The target was a cellulose-binding domain-containing protein from Streptomyces, possibly one domain of it.

Target sequence: MVGLASPAEAATSATATYAKVSDWGTGFEGKWTVKNTGTTSLASWTVEWDFPSGTSVTSAWDADVTSSGTHWTAKNKSWNGTLAPGASVSFGFNGAGPGAPSGCKLNGGSCDGGSVPGDNPPSAPAVPYTHPPLP

Starting antibody Fv, with heavy chain (HC) and light chain (LC) each numbered sequentially: VH: QVQLQESGPGLVKPSETLSLTCTVSGGSMDPDSLKFTWIRQSPGKGLEWIGHILGLTVKFYNPSLKSRLTISIDTSKTQFSLKLSSVTAADTAIYYCVRDDRAKRAWIWGQGTMVTVSS VL: DIQMTQSPSSLSASVGDRVTITCQASQDIIDSLNWYQQKPGKAPKLLIYDASRLHTGVPSRFSGSGSGTDFTFTISSLQPEDIATYFCQHTLNIQWAFGGGTKVEIK

The two are predicted to dock like this:
């Protein structure tokens, strides 16, 4: 039998935590912090979240931020993806509109300290990620 | 290159109004992501935040100075300004203007201008 | 509002020494902390942002660490051109605050 165990997933835990750094009414600054709380290195990170309609990222730094509808994705840069145990990294953005992130995922897992894959899930290509079908 | 230059009188009498202008050159007065800030530095209090203009319109003042303080911006002249009324010797400091654009990793300070409050 | 307590207020060290400066925030500021170098007669110059990120062009002997309330700035091998006063500054929320500064001198 081929060993198809998910390597590194069981030993890796991490958090992604959001804070609004400042708010000036017509815009705001948000920050995400990714921390490796596990015992093995995190090779890369992808943070996903939803904003309500009317809220958007207008500029970003230290991550490559993209969106599809109200779903937002941030991927590490070439120079900040590897996190040793206990290490943290942040990325930030300026945004517009009301509301706060919800539905956070970190490498496809939970953002609150549970087990996550040790690296990014494979990127969906620029080929369309279609929205899940409505029930 | 973006550059900031503070200008105004170096000597102000007690009870009068301190008035400074910061001129921005070599770049655009860019939109909502920018913070324009006044900071001062004195031997007694070190570095002290005075106030911000965010998004070219929204102003925040240090509560300890708020009752005497006005900050403004003139985008057509690429300038932002500070007025501090009823000054005392405690307002003697080097005054800096600062442009903070975190998105572009640009943190630019003016050279600073010395203001002495003396009779 | 959030206050910053920086220590020591001054230190003397030899060329090549490791220098450590600390800042403590009165509230959790996550990693929203900058470190500045100020040489006499000059404006402060940003060295480190977000607690640990080197600003462009800053030599790698400078480093920062910490999160929450306790932060450390380190010069791994002090050089003569590092004679300056160093400041921490939080950037969380609207009201900024600076540490009291640390004057670094060569013995």
């Amino acid at each position: 039998m081929v060993g198809l165990a998910s390597p590194a997933e069981a030993a890796t835990s991490a958090t992604a935590t959001y804070a609004k750094v400042s708010d000036w009414g017509t815009g705001f600054e948000g920050k995400w912090t990714v921390k490796n709380t596990g015992t093995t290195s995190l090779a890369s990170w992808t943070v996903e979240w939803d904003f309500p309609s009317g809220t958007s990222v207008t500029s970003a730094w230290d991550a490559d931020v993209t969106s599809s509808g109200t779903h937002w994705t941030a991927k590490n840069k070439s120079w900040n993806g590897t996190l040793a145990p206990g290490a943290s990294v942040s990325f930030g953005f300026n945004g517009a509109g009301p509301g706060a992130p919800s539905g956070c995922k970190l490498n496809g897992g939970s953002c609150d300290g549970g087990s996550v894959p040790g690296d990014n899930p494979p990127s969906a290509p620029a080929v369309p990620y279609t929205h899940p079908p409505l029930p | 290159q973006v550059q900031l230059q503070e200008s105004g009188p170096g000597l102000v009498k007690p009870s009068e109004t301190l008035s400074l202008t910061c001129t921005v050159s070599g770049g655009s007065m860019d939109p909502d992501s920018l913070k324009f800030t006044w900071i001062r530095q004195s031997p007694g209090k070190g570095l002290e935040w005075i106030g911000h203009i965010l998004g070219l319109t929204v102003k925040f003042y240090n509560p300890s100075l708020k009752s005497r303080l006005t900050i403004s911006i003139d985008t057509s002249k690429t300038q932002f300004s500070l007025k501090l009324s009823s000054v005392t010797a405690a307002d003697t400091a080097i005054y800096y203007c600062v442009r903070d654009d975190r998105a572009k990793r640009a943190w630019i300070w003016g050279q600073g201008t010395m203001v002495t409050v003396s009779s | 509002d959030i206050q910053m307590t920086q220590s020591p207020s001054s230190l003397s060290a030899s060329v090549g020494d490791r220098v450590t400066i600390t800042c403590q925030a009165s509230q959790d500021i996550i990693d929203s902390l900058n470190w500045y170098q100020q040489k006499p007669g000059k404006a402060p110059k940003l060295l480190i942002y977000d607690a640990s990120r080197l600003h462009t062009g800053v030599p790698s002997r400078f480093s920062g660490s910490g999160s929450g309330t306790d932060f450390t700035f380190t010069i791994s091998s002090l050089q003569p051109e590092d004679i300056a006063t160093y400041f921490c500054q939080h950037t969380l929320n609207i009201q900024w605050a600076f540490g009291g500064g640390t004057k670094v001198e060569i013995k």

Every structure and every effect on binding described here came from computation, and none was measured.

Think of the first swap, HC A103W, as a predicted downgrade to binding. HC Ala103, in CDR-H3, had rested against target Trp61. With tryptophan there, the complex could not be modelled reliably. The indole may have needed more room than this site offered.

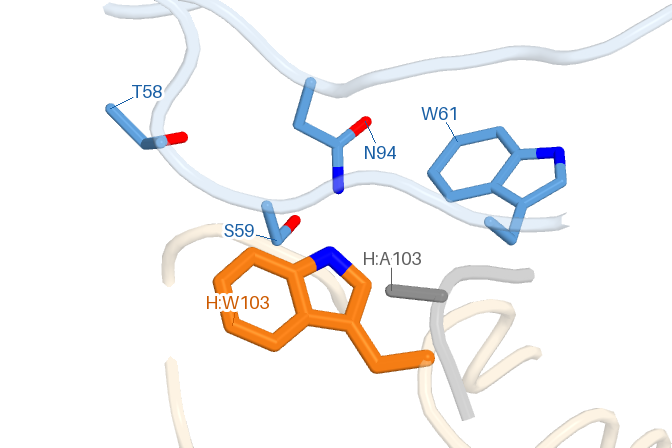
HC A103W is laid onto the earlier pose near target Ser59 and Trp61, with the old side chain gray, the new one orange and target residues blue. These views use one predicted model apiece and draw its polar contacts as dashes; the discussion ignores those that don't recur across predictions.

Binding was evaluated for LC D31Q, which was predicted neither to help nor to hurt appreciably. In CDR-L1, the aspartate had formed a salt bridge with target Lys31 and a hydrogen bond to target Ser90. Neutral glutamine instead lay against target Thr33 and Ser88, hydrogen-bonding to the latter. The pose shifted, and HC Arg102 traded its salt bridge with target Asp62 for one with target Glu29. Gains and losses apparently balanced, and the starting design remained the incumbent.

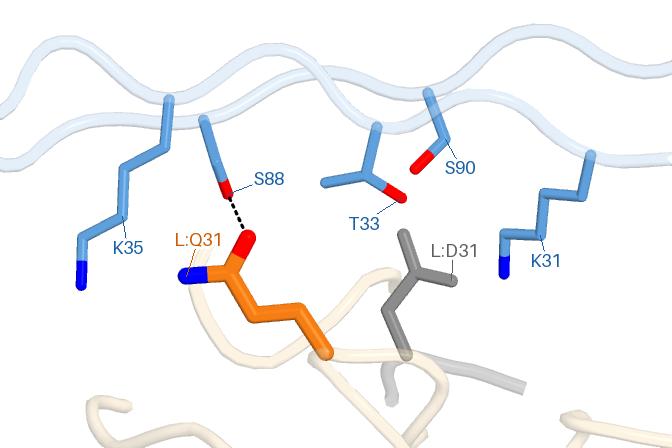
LC D31Q is shown with target Lys31, Thr33, Ser88 and Ser90.

In the variant combining HC R102I and HC A103I, predicted recognition of the target was far poorer. Both original residues had contacted target Trp61, and the arginine had also paired with target Asp62. No trustworthy pose emerged for the two isoleucines. Lost charge and added branched bulk were both plausible causes.

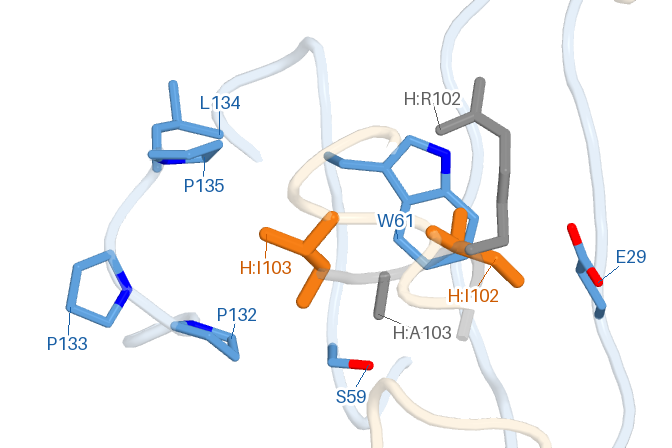
HC R102I and HC A103I are shown with target Glu29, Ser59 and Trp61.

The predicted change in binding for LC S32F was an increase. The CDR-L1 serine had hydrogen-bonded to target Lys31, whereas phenylalanine spread across target Ala19, Val21 and Lys31. Lysine has a long hydrocarbon stem, so these three residues could plausibly offer a ring one nonpolar surface. As the pose shifted, HC Arg102 left target Asp62 for target Glu29 and Asn94, while HC Arg105 lost target Trp79 and LC Asp31 lost target Ser90. This variant became the incumbent.

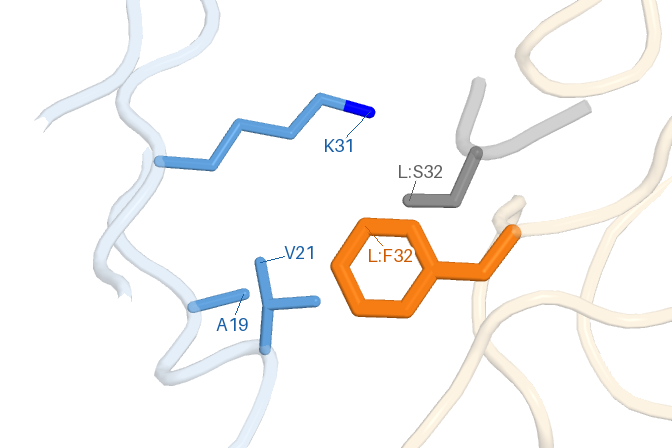
LC S32F is shown with target Ala19, Val21 and Lys31.

Think of LC R53K as an upgrade to predicted binding. In the incumbent, this CDR-L2 arginine had leaned on target Val89 and hydrogen-bonded to target Ser90. Lysine kept the positive charge but only grazed target Ser88 and Ser90. The thinner contacts did not explain the gain, but the swap was carried forward.

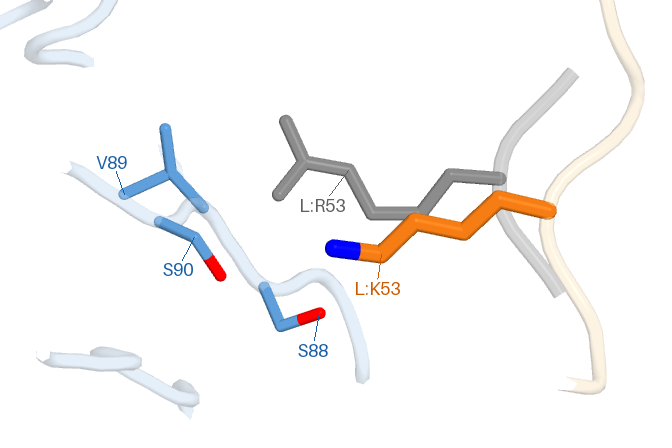
LC R53K is shown with target Ser88, Val89 and Ser90.

Binding was evaluated for HC D32N with LC I94N, and the pair was predicted to help. HC Asp32, in CDR-H1, had touched target Ser59 and made a backbone hydrogen bond to target Asn94; the asparagine made its backbone bond to Ser59 instead. In CDR-L3, LC Ile94 had sat against target Trp24, while its replacement only brushed target Ser22, Trp24 and Glu29.

The pose moved, returning HC Arg102 from target Glu29 to Asp62 and restoring the contacts of HC Arg105 with target Trp79 and LC Asp31 with target Lys31. Neither swap could take the credit alone, and both entered the incumbent.

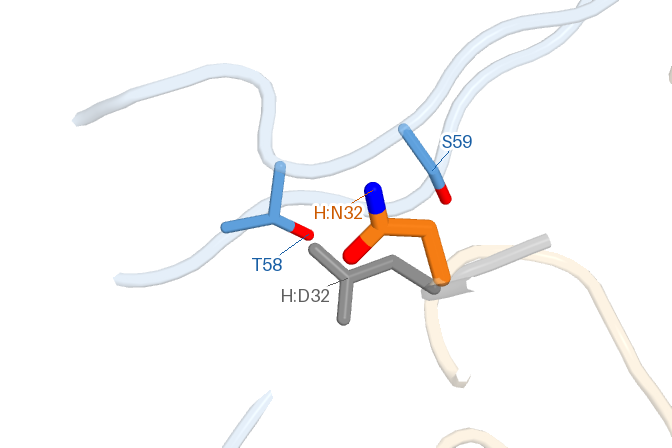
HC D32N is shown near target Thr58 and Ser59, with the old binder laid onto the new pose.

In the variant with HC L54V, HC R105K and LC N93I, modelled recognition was much poorer. The shorter valine, in CDR-H2, still met target Trp24. HC Lys105 paired with target Asp62, where arginine had lain against target Trp79. LC Ile93 made a backbone-to-backbone hydrogen bond with target Val21, where asparagine had contacted target Ser22. The pose shifted, and HC Arg102 switched to target Glu29. Reduced cover of the two tryptophans might have mattered, but no single cause was isolated.

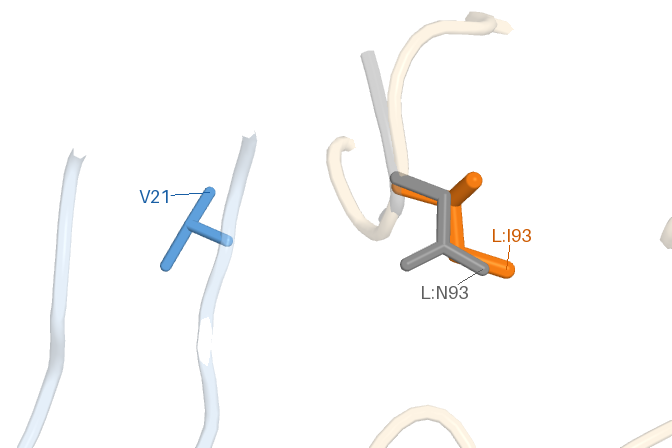
LC N93I is shown beside target Val21, with the old binder laid onto the new pose.

For HC L54G, HC R102Y and LC F32N together, the computed change in binding was a large decrease. The variant gave up the leucine against target Trp24, the arginine at target Trp61 and Asp62, and the ring over target Val21 and Lys31. Its pose was too uncertain to interpret, perhaps because three separate footholds had been altered at once. The incumbent stayed.

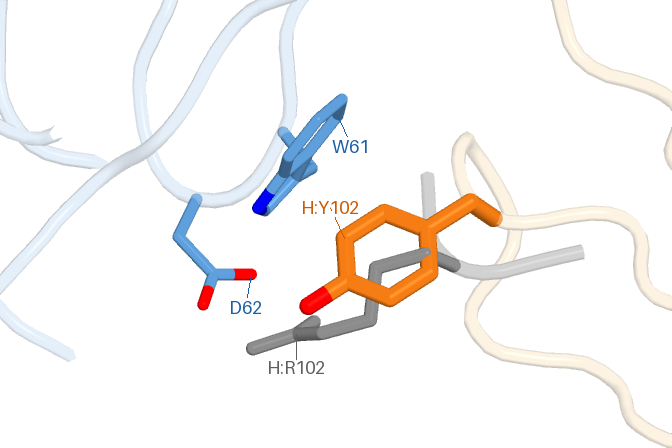
HC R102Y is laid onto the earlier pose beside target Trp61 and Asp62.

Think of the combination of HC S33T, HC A103T and LC I30S as a modelled downgrade. HC Ser33 had nestled against target Trp61, but threonine merely skimmed target Ser59. HC Thr103, like the incumbent's alanine, made only slight contact with target Ala60 and Trp61. LC Ser30 kept a faint contact with target Lys31 and lost the one with Val21. LC Asn94 gained a hydrogen bond to target Ser22. Branched side chains may have fitted poorly around Trp61, although the three effects could not be separated.

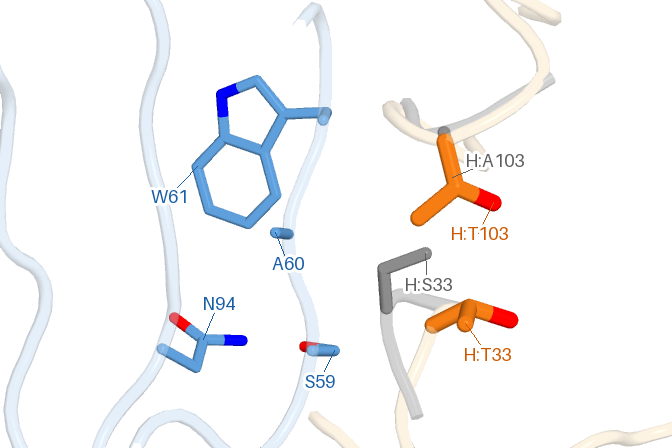
HC S33T and HC A103T are shown with target Ser59, Ala60 and Trp61.

Binding was evaluated for LC N93G, which was predicted to hurt it badly. The asparagine's contact with target Ser22 gave way to a backbone-to-backbone hydrogen bond with target Val21. In the shifted pose, HC Arg102 moved to target Glu29, HC Arg105 left target Trp79 for Asp62, and LC Phe32 reached target Ala19. These exchanges did not clearly account for so large a loss, and the swap was set aside.

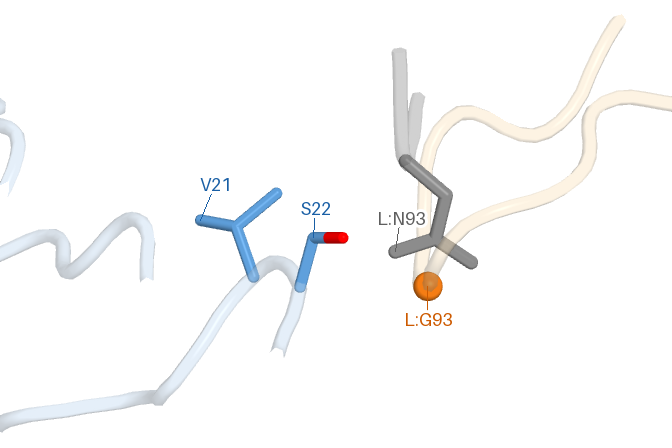
LC N93G is shown with target Val21 and Ser22.

In the HC G55L variant, recognition was predicted to be poorer. This CDR-H2 glycine had made no consistent contact, and leucine reached target Asn94. The pose shifted: HC Asn32 gained a backbone hydrogen bond to that same target residue, HC Arg102 moved from target Asp62 to Glu29, and HC Arg105 lost target Trp79. In this setting, the added contact apparently did not repay the rearrangement.

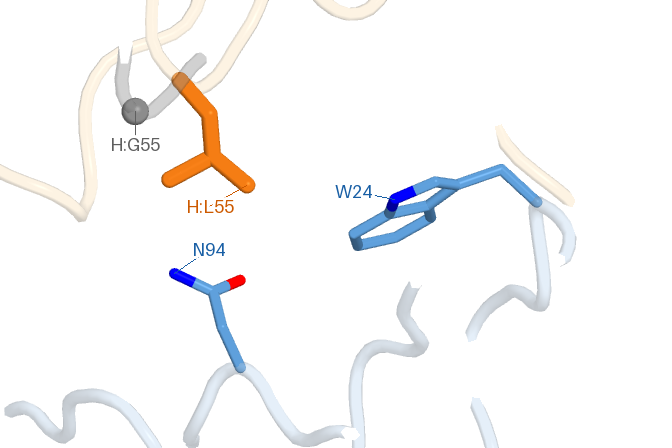
HC G55L is shown with target Trp24 and Asn94.

The computed change in binding for HC L54F was a decrease. Leucine and phenylalanine both lay against target Trp24, and LC Asn94 gained a hydrogen bond to target Ser22. Aromatic rings can pair well when their geometry allows, but these contacts left the decline unexplained. The incumbent was unchanged.

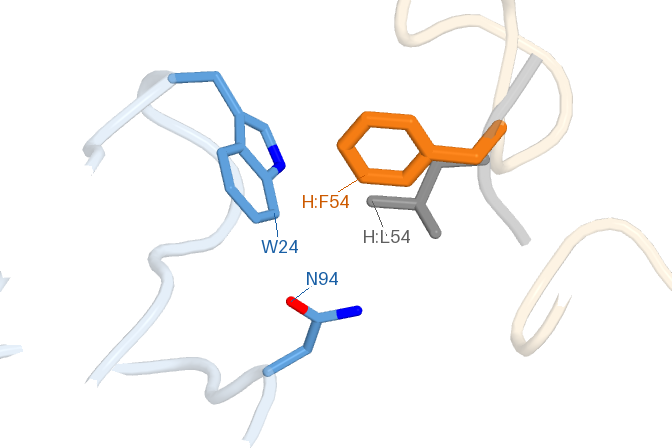
HC L54F is shown with target Trp24 and Asn94.

Think of HC L54F, HC G55L and LC N93G together as a predicted upgrade, although each had lost on its own against the same incumbent. HC Phe54 held target Trp24, and HC Leu55 now touched Trp24 as well as target Asn94. LC Gly93 again traded the contact with target Ser22 for the backbone bond to Val21.

In the shifted pose, HC Lys35 formed a salt bridge with target Glu29, HC Arg102 settled against Glu29, and HC Asn32 made a backbone bond to target Asn94. The links from HC Arg102 to target Asp62, HC Arg105 to target Trp79 and LC Asp31 to target Lys31 were lost. Perhaps glycine permitted a pose in which both larger CDR-H2 residues could fit around Trp24. All three swaps entered the incumbent.

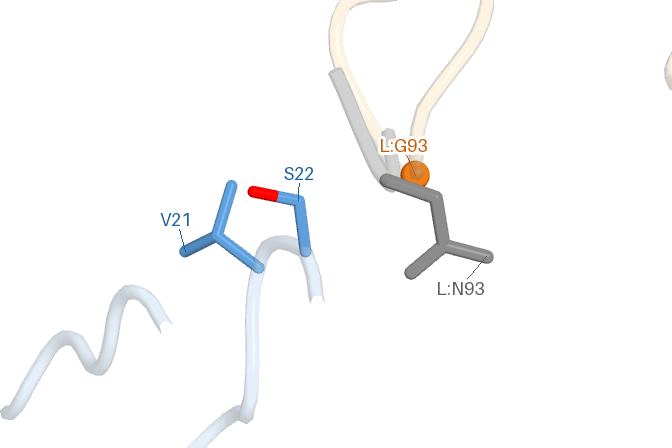
LC N93G is shown with target Val21 and Ser22, with the old binder laid onto the new pose.

Binding was evaluated for HC N32S, which left the prediction about the same. Asparagine had rested against target Ser59, and serine hydrogen-bonded to it. Both made the backbone hydrogen bond to target Asn94, which may explain why either small polar side chain served. The incumbent kept its asparagine.

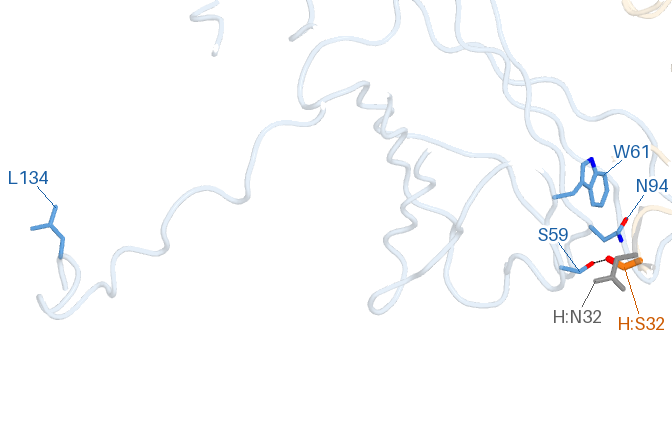
HC N32S is shown with target Ser59, Trp61 and Asn94.

In the variant with HC R102Y, LC F32L and LC L92V, computed recognition was far poorer. Tyrosine retained the contact with target Trp61 but could not replace the salt bridge to target Glu29. LC Leu32 covered target Val21 and Lys31 but missed Ala19, and the shorter LC Val92 scarcely reached Val21. HC Asn32, Ser33 and Leu55 also lost contacts. LC Asp31 regained target Lys31 and LC Asn94 engaged target Ser22, but these gains apparently could not offset the lost charge and nonpolar cover. The variant was dropped.

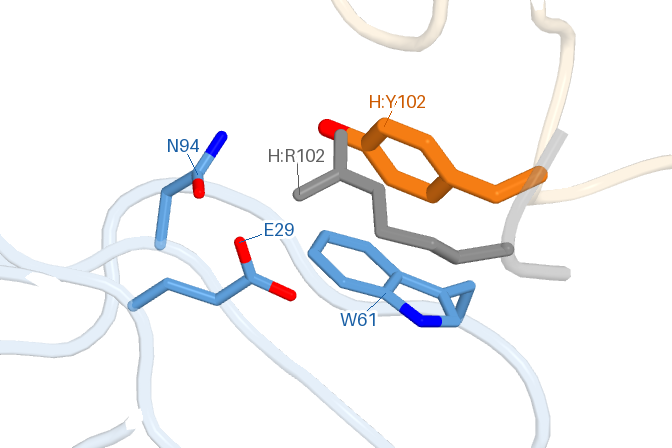
HC R102Y is shown with target Glu29, Trp61 and Asn94.

For LC I30L, LC L92I and LC G93L together, the predicted change in binding was a steep decrease. At LC position 30, either residue only brushed target Ala19. LC Ile92 largely lost the leucine's contact with target Val21, while LC Leu93 kept the backbone bond to it. LC Phe32 lost target Ala19, HC Leu55 lost target Asn94, and LC Lys53 lost a hydrogen bond to the backbone of target Ser88. The same gains at target Lys31 and Ser22 appeared as in the previous variant. Looser packing around Val21 was a plausible contributor, though no swap was isolated.

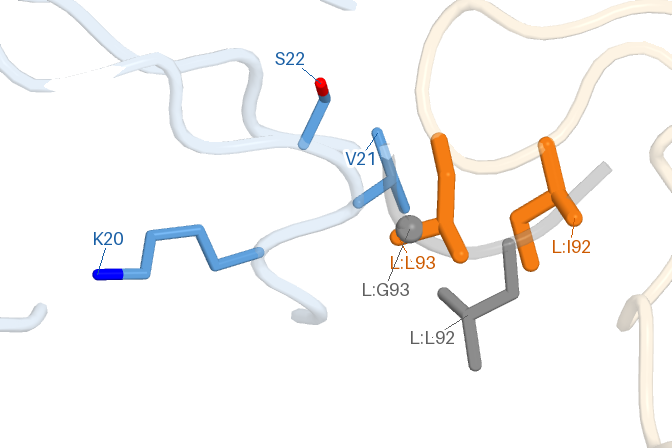
LC L92I and LC G93L are shown with target Lys20, Val21 and Ser22.

The best design overall carried HC D32N, L54F and G55L with LC S32F, R53K, N93G and I94N. It was predicted to bind far better than the start, with a confidently modelled interface.

Final sequences: VH: QVQLQESGPGLVKPSETLSLTCTVSGGSMDPNSLKFTWIRQSPGKGLEWIGHIFLLTVKFYNPSLKSRLTISIDTSKTQFSLKLSSVTAADTAIYYCVRDDRAKRAWIWGQGTMVTVSS VL: DIQMTQSPSSLSASVGDRVTITCQASQDIIDFLNWYQQKPGKAPKLLIYDASKLHTGVPSRFSGSGSGTDFTFTISSLQPEDIATYFCQHTLGNQWAFGGGTKVEIK

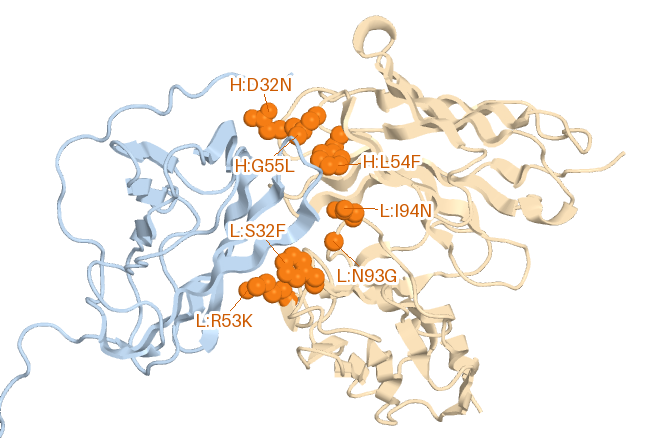
The final complex is shown with the target pale blue, the binder pale orange and the side chains that differ from the start as orange spheres.

Overall, the predictions favored nonpolar cover for two target patches. Target Trp24 was surrounded by HC Phe54, Leu55, Val58 and Phe60, with the first two helping only as a set with LC Gly93. Target Ala19, Val21 and Lys31 suited an aromatic ring at LC 32, supported by leucine at LC 92 against Val21.

Around these patches, the favored design placed complementary charges: HC Lys35 and Arg102 at target Glu29, and LC Asp50 at target Lys31. It kept small side chains at HC 33 and 103 beside target Trp61, accepted asparagine or serine at HC 32, and preferred lysine at LC 53, which ended up hydrogen-bonded to target Ser88.

The predictions argued against bulk at HC 103 and, less certainly because those swaps came in groups, against uncharged residues at HC 102, beta-branched residues at LC 92 and giving up the ring at LC 32. The backbone bond to target Val21 and the salt bridge from HC Arg102 to target Glu29 appeared in winners and losers alike, so neither guaranteed better predicted binding.